The target was the antitoxin HipB from Escherichia coli: MMSFQKIYSPTQLANAMKLVRQQNGWTQSELAKKIGIKQATISNFENNPDNTTLTTFFKILQSLELSMTLCDAKNASPESTEQQNLEW

The starting antibody Fv, numbered sequentially along each chain, was: VH: QVQLQQSGPRLVRPSQTLSLTCAISGDSISSTNAAWSWIRQSPSRGLEWLGRTFYIDRFHNDYAVSVKSRITVNPDTSRNQFTLQLNSVTPEDTALYYCAREYSPKPGSFFYYFDYWGQGTLVTVSS VL: QSALTQPASVSGSPGQSITISCTGTSSLKIYFLLLNWYQQHPDKAPKVLLYEVSKRPSGVSSRFSGSKSGNTASLTISGLQAEDQADYHCSSYGDDNTRVFGGGTKLTVL

A model of the two together, with the target as the first chain:
């Protein structure tokens, strides 16, 4: 189970996804072949994500076996009375 | 030549607010290559990161879970400094407090390590 | 209760190599690649020795090296010197962009 991290920028997003690739020992070429794109496309995303299309981003996300969730940036109240400690 | 100069009181009574200031020279609080953190150290808990402020198109904050309900870290761009406010202190908040810069080699990236530290301020919380 | 566990102390003789371990929980897996090591002498602020497990900032001696295997990172100090006697801390990311420190390891040079 991977740690969750707040992402504040395209650069942080690319870095987090690169860490997932590196942790699994996957090369850029392996991912590119898995989803039918060029290795250079993955390299560009990892180094210069501002120019990457959303379509390409989601292909790379799929290759890493990741999904995306959107969360409220305001966060739930820390002391919701029944929010506490659902074991999981 | 980045330097961090701390100031603030060294004795705080229980239930009061601990306030410390860290003045920055040689860098800007708005640098996109840096985050500005408060860290404390005590014999019982060792080094403990408390929180930070950093600028990516606006200022953001991250806080340690253990203090999230009591902490505020505020940037002050006009004075090029940042502050720690820790509310409702107890004797367990007695520690040596540091401010520190977290460095990032690429603008907007994750912050990688603490490269500059303030001189430290020993704060005692007692009656 | 730290997510990063270090031995409380290690010792070695001048000239020897020693290794200090830092073991993380499974919840830190991908961010373990961003693990740092700090040296702290008495009454001084910590000083970074290594970042990203094994990279040295400018000005840090090549006697300090780092590695990882699984969830355990290692700091190795070769050619141990008296001035290496200090506390050593590992640090990485926790959840939600938080930072965590290991409990620290006191190195005694015999």
């Amino acid at each position: 189970m991977m740690s969750f991290q707040k992402i504040y920028s395209p650069t942080q997003l690319a870095n987090a996804m690169k860490l997932v690739r590196q942790q699994n020992g996957w090369t850029q070429s392996e991912l590119a072949k898995k989803i039918g794109i060029k290795q250079a496309t993955i390299s560009n995303f990892e180094n210069n994500p501002d120019n990457t299309t959303l379509t390409t981003f989601f292909k790379i996300l799929q290759s890493l076996e990741l999904s995306m969730t959107l969360c409220d940036a305001k966060n739930a109240s820390p002391e919701s009375t029944e929010q506490q400690n659902l074991e999981w | 030549q980045v330097q961090l100069q701390q100031s603030g009181p060294r004795l705080v009574r229980p239930s009061q607010t601990l306030s410390l200031t860290c003045a920055i020279s040689g860098d800007s609080i708005s640098s996109t290559n840096a985050a500005w953190s408060w860290i404390r150290q005590s014999p019982s808990r060792g080094l403990e990161w408390l929180g930070r402020t950093f600028y990516i198109d606006r200022f953001h904050n991250d806080y340690a879970v253990s203090v999230k309900s009591r902490i505020t870290v505020n940037p002050d761009t006009s004075r090029n400094q940042f502050t720690l406010q820790l509310n409702s202190v107890t004797p367990e908040d007695t520690a040596l407090y540091y401010c520190a810069r977290e460095y990032s080699p690429k603008p907007g990236s994750f912050f990688y390590y603490f490269d500059y530290w303030g001189q430290g301020t020993l704060v005692t919380v007692s009656s | 209760q730290s997510a990063l566990t270090q031995p409380a102390s290690v010792s070695g003789s001048p000239g020897q190599s020693i290794t200090i371990s830092c073991t993380g929980t499974s919840s830190l897996k991908i961010y373990f690649l961003l693990l740092n090591w700090y040296q702290q002498h008495p009454d001084k602020a910590p000083k970074v020795l290594l970042y990203e497990v094994s990279k040295r900032p400018s000005g840090v001696s090549s006697r300090f090296s780092g590695s990882k295997s699984g969830n355990t990172a290692s700091l190795t100090i070769s050619g141990l010197q008296a001035e290496d006697q200090a506390d050593y801390h590992c640090s990485s990311y926790g959840d939600d962009n938080t930072r965590v420190f290991g409990g620290g390891t006191k190195l005694t040079v015999l």

All structures and changes in binding described here were predicted by computation, and none was measured.

The first variant was heavy G108Y, at a CDR-H3 glycine whose backbone hydrogen-bonded to target S9. The replacement was predicted to be tolerated, without a gain, so the starting design remained the running best. The tyrosine kept the same bond and added no packing of its own, which suggested that this position worked through its main chain.

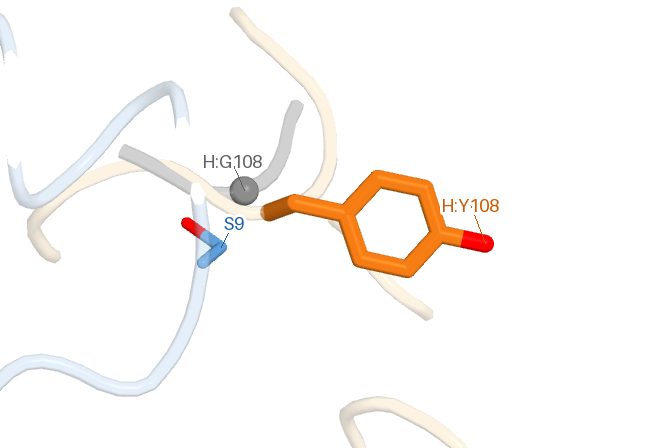
Heavy G108Y beside target S9, with the old side chain gray, the new one orange and target residues blue. In every panel, a dashed line is a polar contact in that particular model; a bond that most other predictions lack is treated as absent in the text.

Heavy I56T/S109Q/F110K was combined with light I30T. Heavy I56 had only grazed the target, and heavy S109 had hydrogen-bonded to target N15. Heavy F110 had packed against target Q5, Q12, N15 and A16, and light I30 against target M2, L19, V20 and Q23. Predicted binding was far weaker, and the antibody could not be placed reliably. Exchanging a well-packed ring for a charge was a plausible cause, although the other replacements may have contributed.

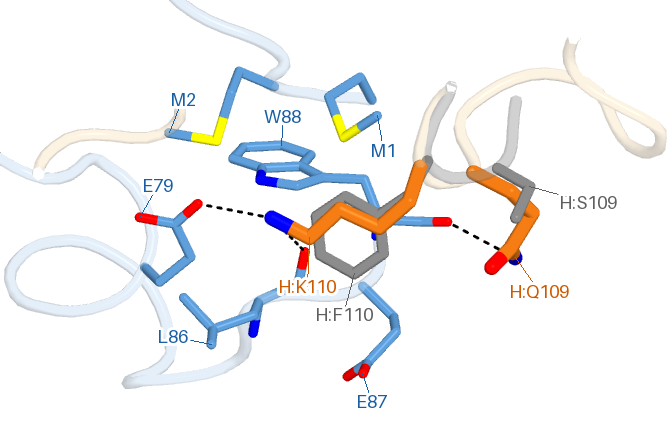
Heavy S109Q/F110K, with the old binder laid onto the new pose and target M1, M2, E79 and L86 to W88 drawn.

Heavy F111P and light D95S changed two peripheral residues, the phenylalanine lying near target Q12 and the aspartate near target S3, F4 and Q5. This pair came out ahead in the prediction and became the running best. The proline made no lasting contact and the serine stayed marginal, but heavy F110 gained packing on target I7, as did heavy I56 on target S9, while some contacts with target T11 and S3 lapsed. Proline may have shaped CDR-H3 favorably, or removing an acid near target E79 may have helped.

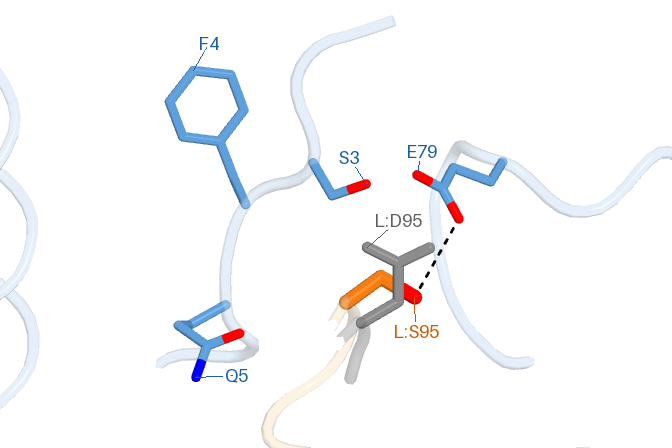
Light D95S with target S3, F4, Q5 and E79.

In light Y93L/D96G, the tyrosine had brushed target Q5, while the aspartate had paired backbone to backbone with target F4 and packed against target K6. Predicted binding was weaker, and the pair was set aside. Glycine preserved the backbone bond but gave up the packing. Heavy D62 gained a salt bridge to target K6, yet the heavy chain lost contacts with target I7, S9 and N47. Those losses may have outweighed the gains in this background.

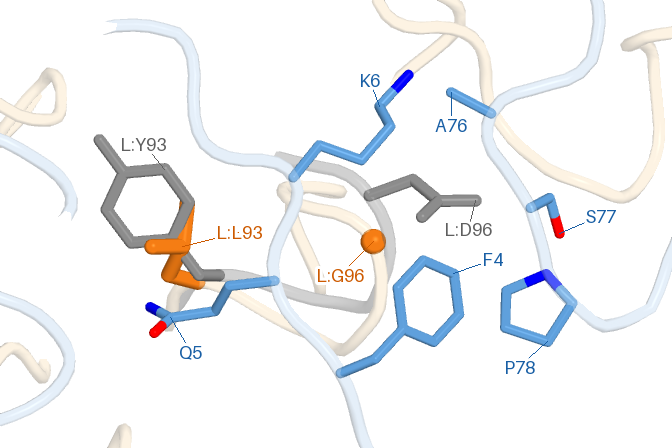
Light Y93L/D96G with target F4 to K6 and A76 to P78.

Heavy S109L came with light I30S. In the running best, heavy S109 sat loosely by target T11, Q12 and N15, and light I30 rested on target L19. Predicted binding was essentially unchanged, and neither replacement was kept. The leucine packed against target T11 and N15, whereas the new serine hardly reached target L19, so a gain on one chain may have offset a loss on the other.

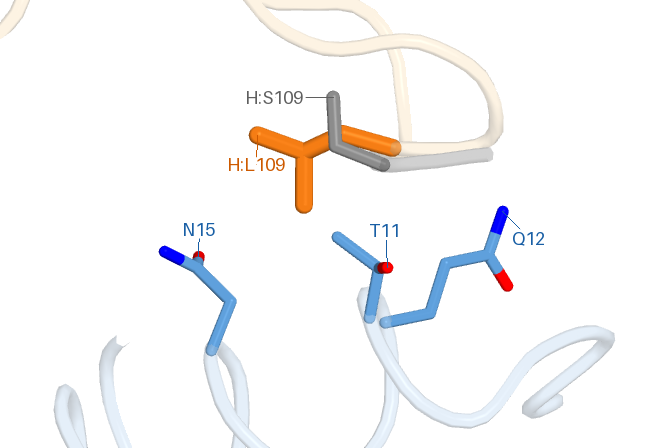
Heavy S109L with target T11, Q12 and N15.

Light I30V/S95F shortened the isoleucine on target L19 and enlarged a serine that skimmed target S3 and F4. The variant came out level in the prediction and was not adopted. The valine packed on target Q23 instead, and the phenylalanine reached target M2, F4, S77 and E79. The added surface was perhaps canceled by light Y31 losing its packing on target S3 and light N97 its bond to target Q5.

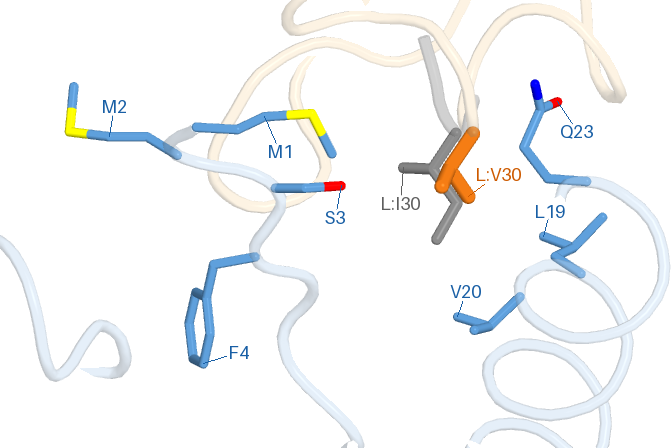
Light I30V with target M1 to F4, L19, V20 and Q23.

Heavy S109F was paired with light Y93L. Both old residues had made only glancing contact, the serine with target T11, Q12 and N15 and the tyrosine with target Q5. The combination was predicted to be damaging. The phenylalanine bonded to target Q12 through its backbone, but its ring found no packing. Heavy D62 lost its hydrogen bond to target Y8, and light N97 its bond to target Q5, possibly because the new side chains disturbed the surrounding fit.

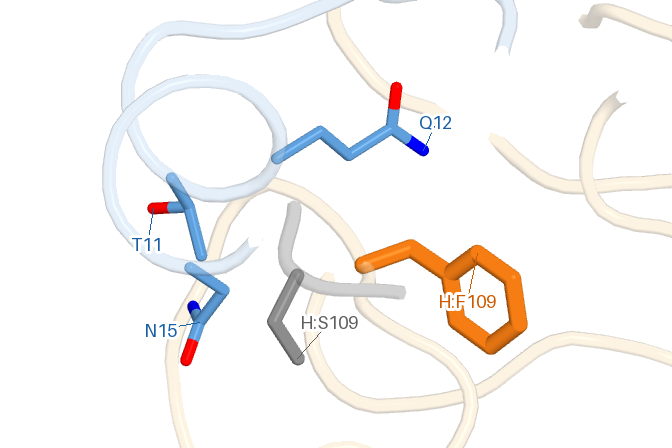
Heavy S109F with target T11, Q12 and N15.

The next variant joined heavy P107D/S109F to light Y31L/S95D. Of the old residues, only light Y31 had been firmly engaged, bonding to the backbone of target S3 and packing on target S3 and L19. It came out behind in the prediction. Light D95 nevertheless formed hydrogen bonds with target S3, F4 and T81, heavy D107 bonded through its backbone to target T11, heavy F109 packed on target Y8 and Q12, and light L31 met target Q5. These additions apparently did not repay the losses, which included the bonds from heavy D62 to target Y8 and from heavy G108 to target S9.

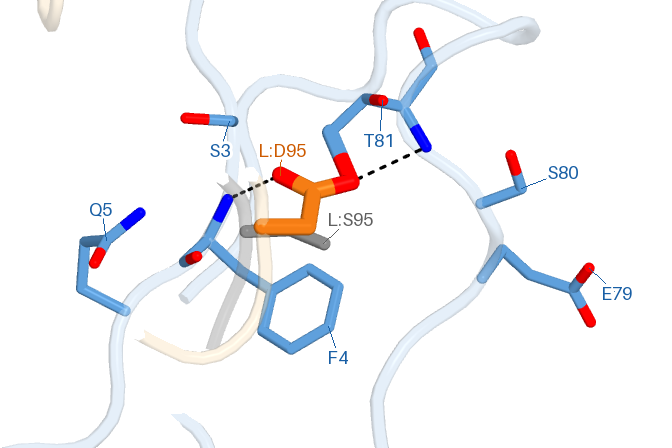
Light S95D with target S3 to Q5 and E79 to T81.

Heavy H60A/K106Y was tried with light L33H/S95Y. Heavy H60 had lain against target Y8, heavy K106 had bonded to the backbone of target N47, and light L33 had covered target L19 and Q22; light S95 was peripheral. Predicted binding was much weaker, with no dependable arrangement of the complex. Altering aromatic packing, a hydrogen bond and a hydrophobic contact together probably removed too much support, though no single replacement could be blamed.

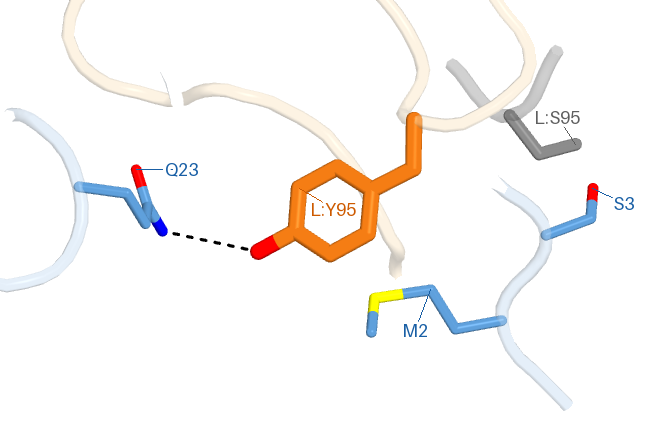
Light S95Y, with the old binder laid onto the new pose and target M2, S3 and Q23 drawn.

Heavy I29V, at a CDR-H1 residue with no stable target contact, accompanied light I30V/Y31L/S95E. Light I30 and Y31 had shared target L19, the tyrosine also holding target S3, and light S95 had lain near target S3 and F4. The set was predicted to be tolerated but was not kept. Light V30 and L31 made little or no contact, and light E95 approached the like charge of target E79. The contacts did not explain why this cost so little.

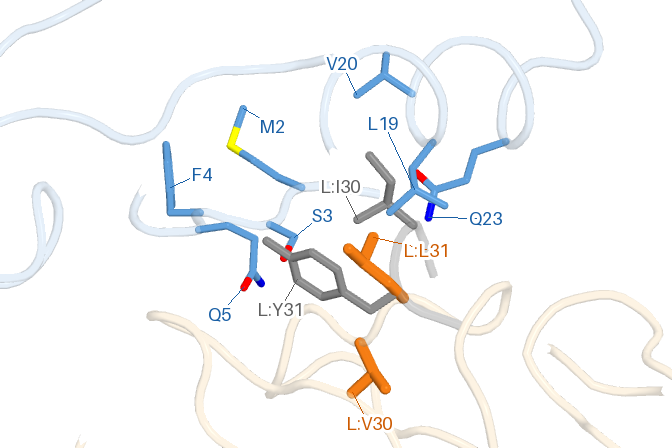
Light I30V/Y31L with target M2 to Q5, L19, V20 and Q23.

Light I30L alone changed the branching of a side chain resting on target L19. Predicted binding stayed about the same, and isoleucine was retained. Leucine packed against target M2, L19 and V20, suggesting that this hydrophobic patch accepted either shape without rewarding the wider contact.

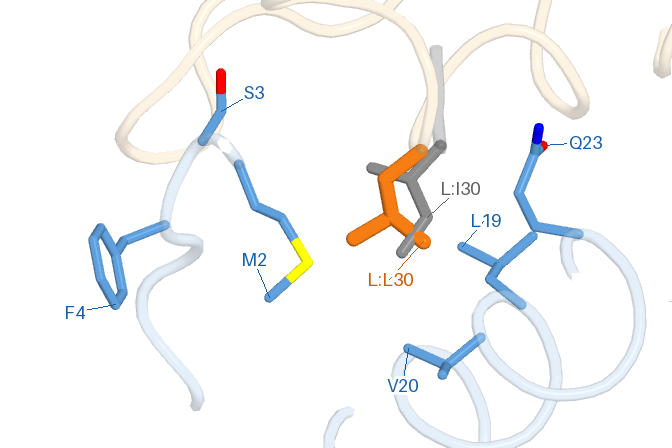
Light I30L with target M2 to F4, L19, V20 and Q23.

Heavy K106N and light D96T replaced the lysine bonded to the backbone of target N47 and the aspartate that engaged target F4 and K6. In the prediction, the pair fell behind the running best. The threonine bonded to the backbone of target F4 and packed on target Q5, K6 and P78, but the asparagine merely grazed target T11. It was probably too short to reach target N47, and the loss of the bond from heavy D62 to target Y8 may also have mattered.

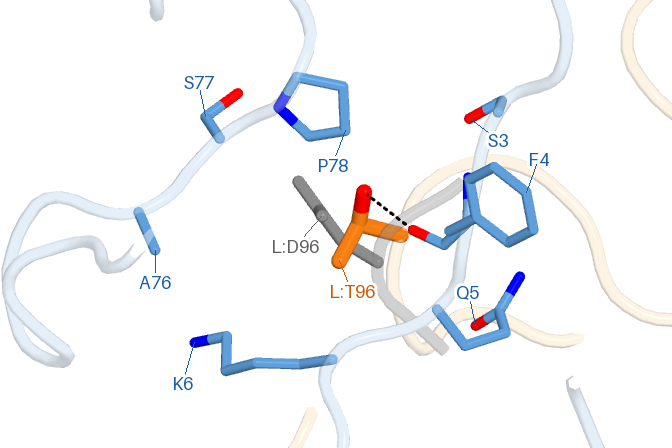
Light D96T with target S3 to K6 and A76 to P78.

Heavy G108Y returned alongside light S27V/L33N/D96Q. Heavy G108 had bonded to target S9 and Q12, light S27 had brushed target S3, light L33 had packed on target L19 and Q22, and light D96 had held target F4 and K6. The variant was predicted to be neutral and was not carried forward. In a shifted pose, light Q96 added bonds to target S77 and E82, light V27 reached target W88, and heavy Y108 kept the bond to target S9. Light N33 largely let go of the target helix, which may have balanced the gains.

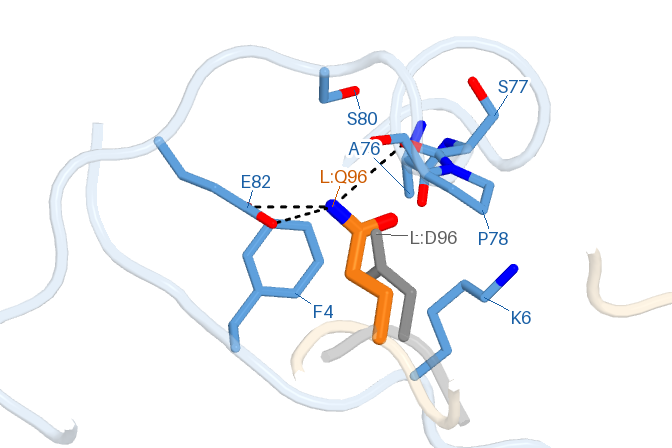
Light D96Q with target F4, K6, A76 to P78, S80 and E82.

Light G94N/N97W replaced a glycine near target Q5 and an asparagine that hydrogen-bonded to target Q5 and K6 while packing on the latter. The pair was predicted to be severely damaging. The pose moved, leaving light N94 without a stable contact and light W97 against target Q5, A16 and L19, while heavy-chain contacts with target I7, Y8 and N47 were lost. This part of CDR-L3 seemingly could not take the combined bulk and keep its fit.

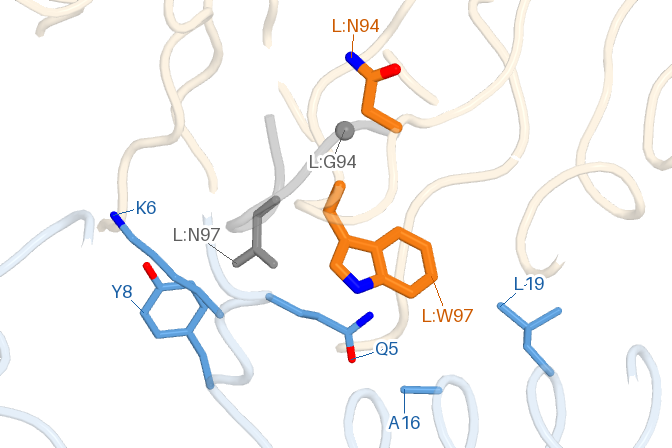
Light G94N/N97W with target Q5, K6, Y8, A16 and L19.

Heavy S109G was combined with light K29V/Y93L/D96G. Heavy S109 had sat loosely by target T11, Q12 and N15, light K29 by target Q23 and light Y93 by target Q5, while light D96 had engaged target F4 and K6. Predicted binding was slightly stronger, and all four replacements entered the running best. Heavy G109 made a backbone bond to target Q12, light V29 packed on target Q23, and light G96 kept its bond to target F4, while light L93 stayed out of steady contact. Heavy D62 formed a salt bridge with target K6. Since light Y93L/D96G had come out behind on its own, one or both of the added replacements probably compensated.

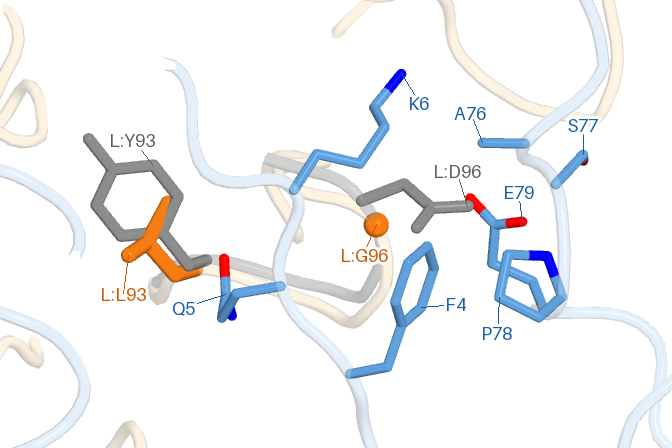
Light Y93L/D96G with target F4 to K6 and A76 to E79.

Heavy P107G removed a CDR-H3 proline that only skirted target T11. This single replacement came out far behind in the prediction. The glycine made faint contact with target T11 and N15, but the pose changed: heavy G108 lost its bond to target S9, the salt bridge to target K6 broke, and heavy K106 came near the like charge of target K18. Proline restricts the backbone whereas glycine frees it, so the proline had probably been positioning its neighbors.

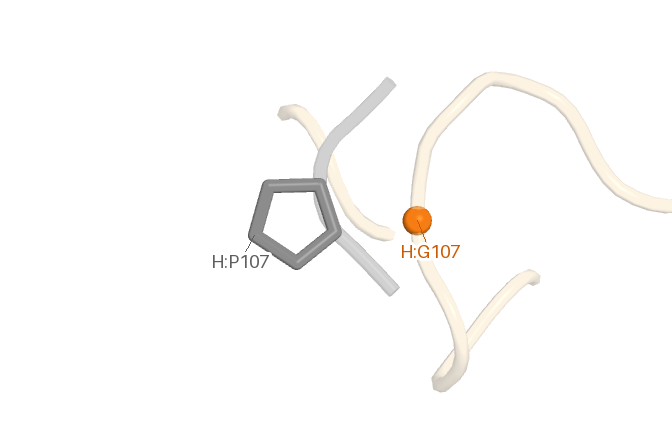
Heavy P107G, with no target residue close enough to be drawn.

Light G96W put a large aromatic side chain where glycine had offered only a backbone bond to target F4. It was predicted to be slightly advantageous and became the running best. Tryptophan kept that bond and packed against target F4, K6, A76, S77, P78 and T81. Its broad ring likely helped by bridging two segments of the target. The gain may have been limited because heavy D62 lost its salt bridge to target K6 and heavy F110 its packing on target Q5.

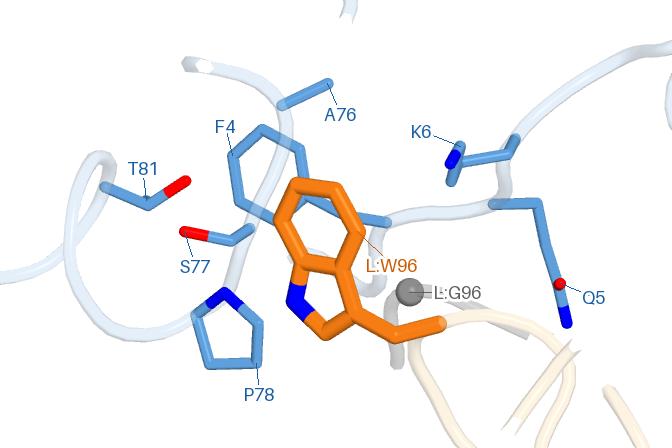
Light G96W with target F4 to K6, A76 to P78 and T81.

The overall best design carried heavy S109G/F111P and light K29V/Y93L/D95S/D96W. Its predicted binding was far stronger than that of the start, with moderate confidence in the modeled interface. Its sequence was: VH: QVQLQQSGPRLVRPSQTLSLTCAISGDSISSTNAAWSWIRQSPSRGLEWLGRTFYIDRFHNDYAVSVKSRITVNPDTSRNQFTLQLNSVTPEDTALYYCAREYSPKPGGFPYYFDYWGQGTLVTVSS VL: QSALTQPASVSGSPGQSITISCTGTSSLVIYFLLLNWYQQHPDKAPKVLLYEVSKRPSGVSSRFSGSKSGNTASLTISGLQAEDQADYHCSSLGSWNTRVFGGGTKLTVL

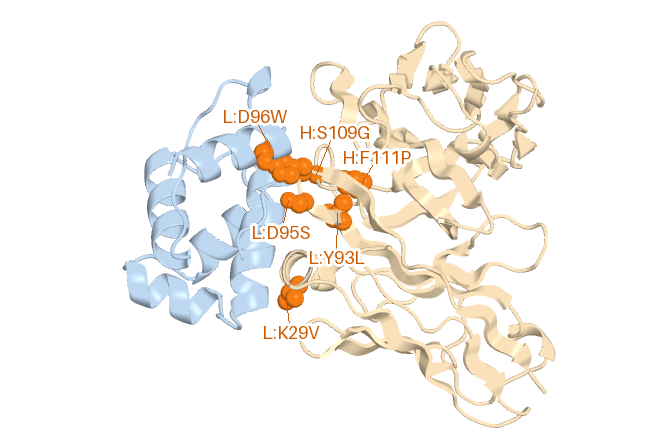
The whole final complex, with the target pale blue, the binder pale orange and side chains that differ from the start as orange spheres.

Overall, the predictions favored a binder that held the target's N-terminal loop, from S3 to S9, with hydrogen bonds, many made by the backbone of light G94, W96 and N97 and heavy G108. Target Y8 was surrounded by the rings of heavy F54 and H60, the aliphatic heavy I56 and a hydrogen-bond partner in heavy D62. Along the adjoining target helix, the favored arrangement had aromatic heavy F110 on target Q12, N15 and A16, with hydrophobic light I30, L33 and L34 around target L19, although light 30 accepted several side chains. The long lysine at heavy 106 reached target N47. Tryptophan at light 96 gave the only predicted gain traceable to a single replacement, a slight one over glycine.

The predictions argued against glycine in place of heavy P107, despite that proline's minimal contact. Less certainly, because they came in combinations, they disfavored lysine at heavy 110, phenylalanine at heavy 109, replacing heavy K106, and added bulk at light 94 and 97. Variants that lost the bond between heavy D62 and target Y8 consistently came out behind in the prediction, whatever new contacts they made.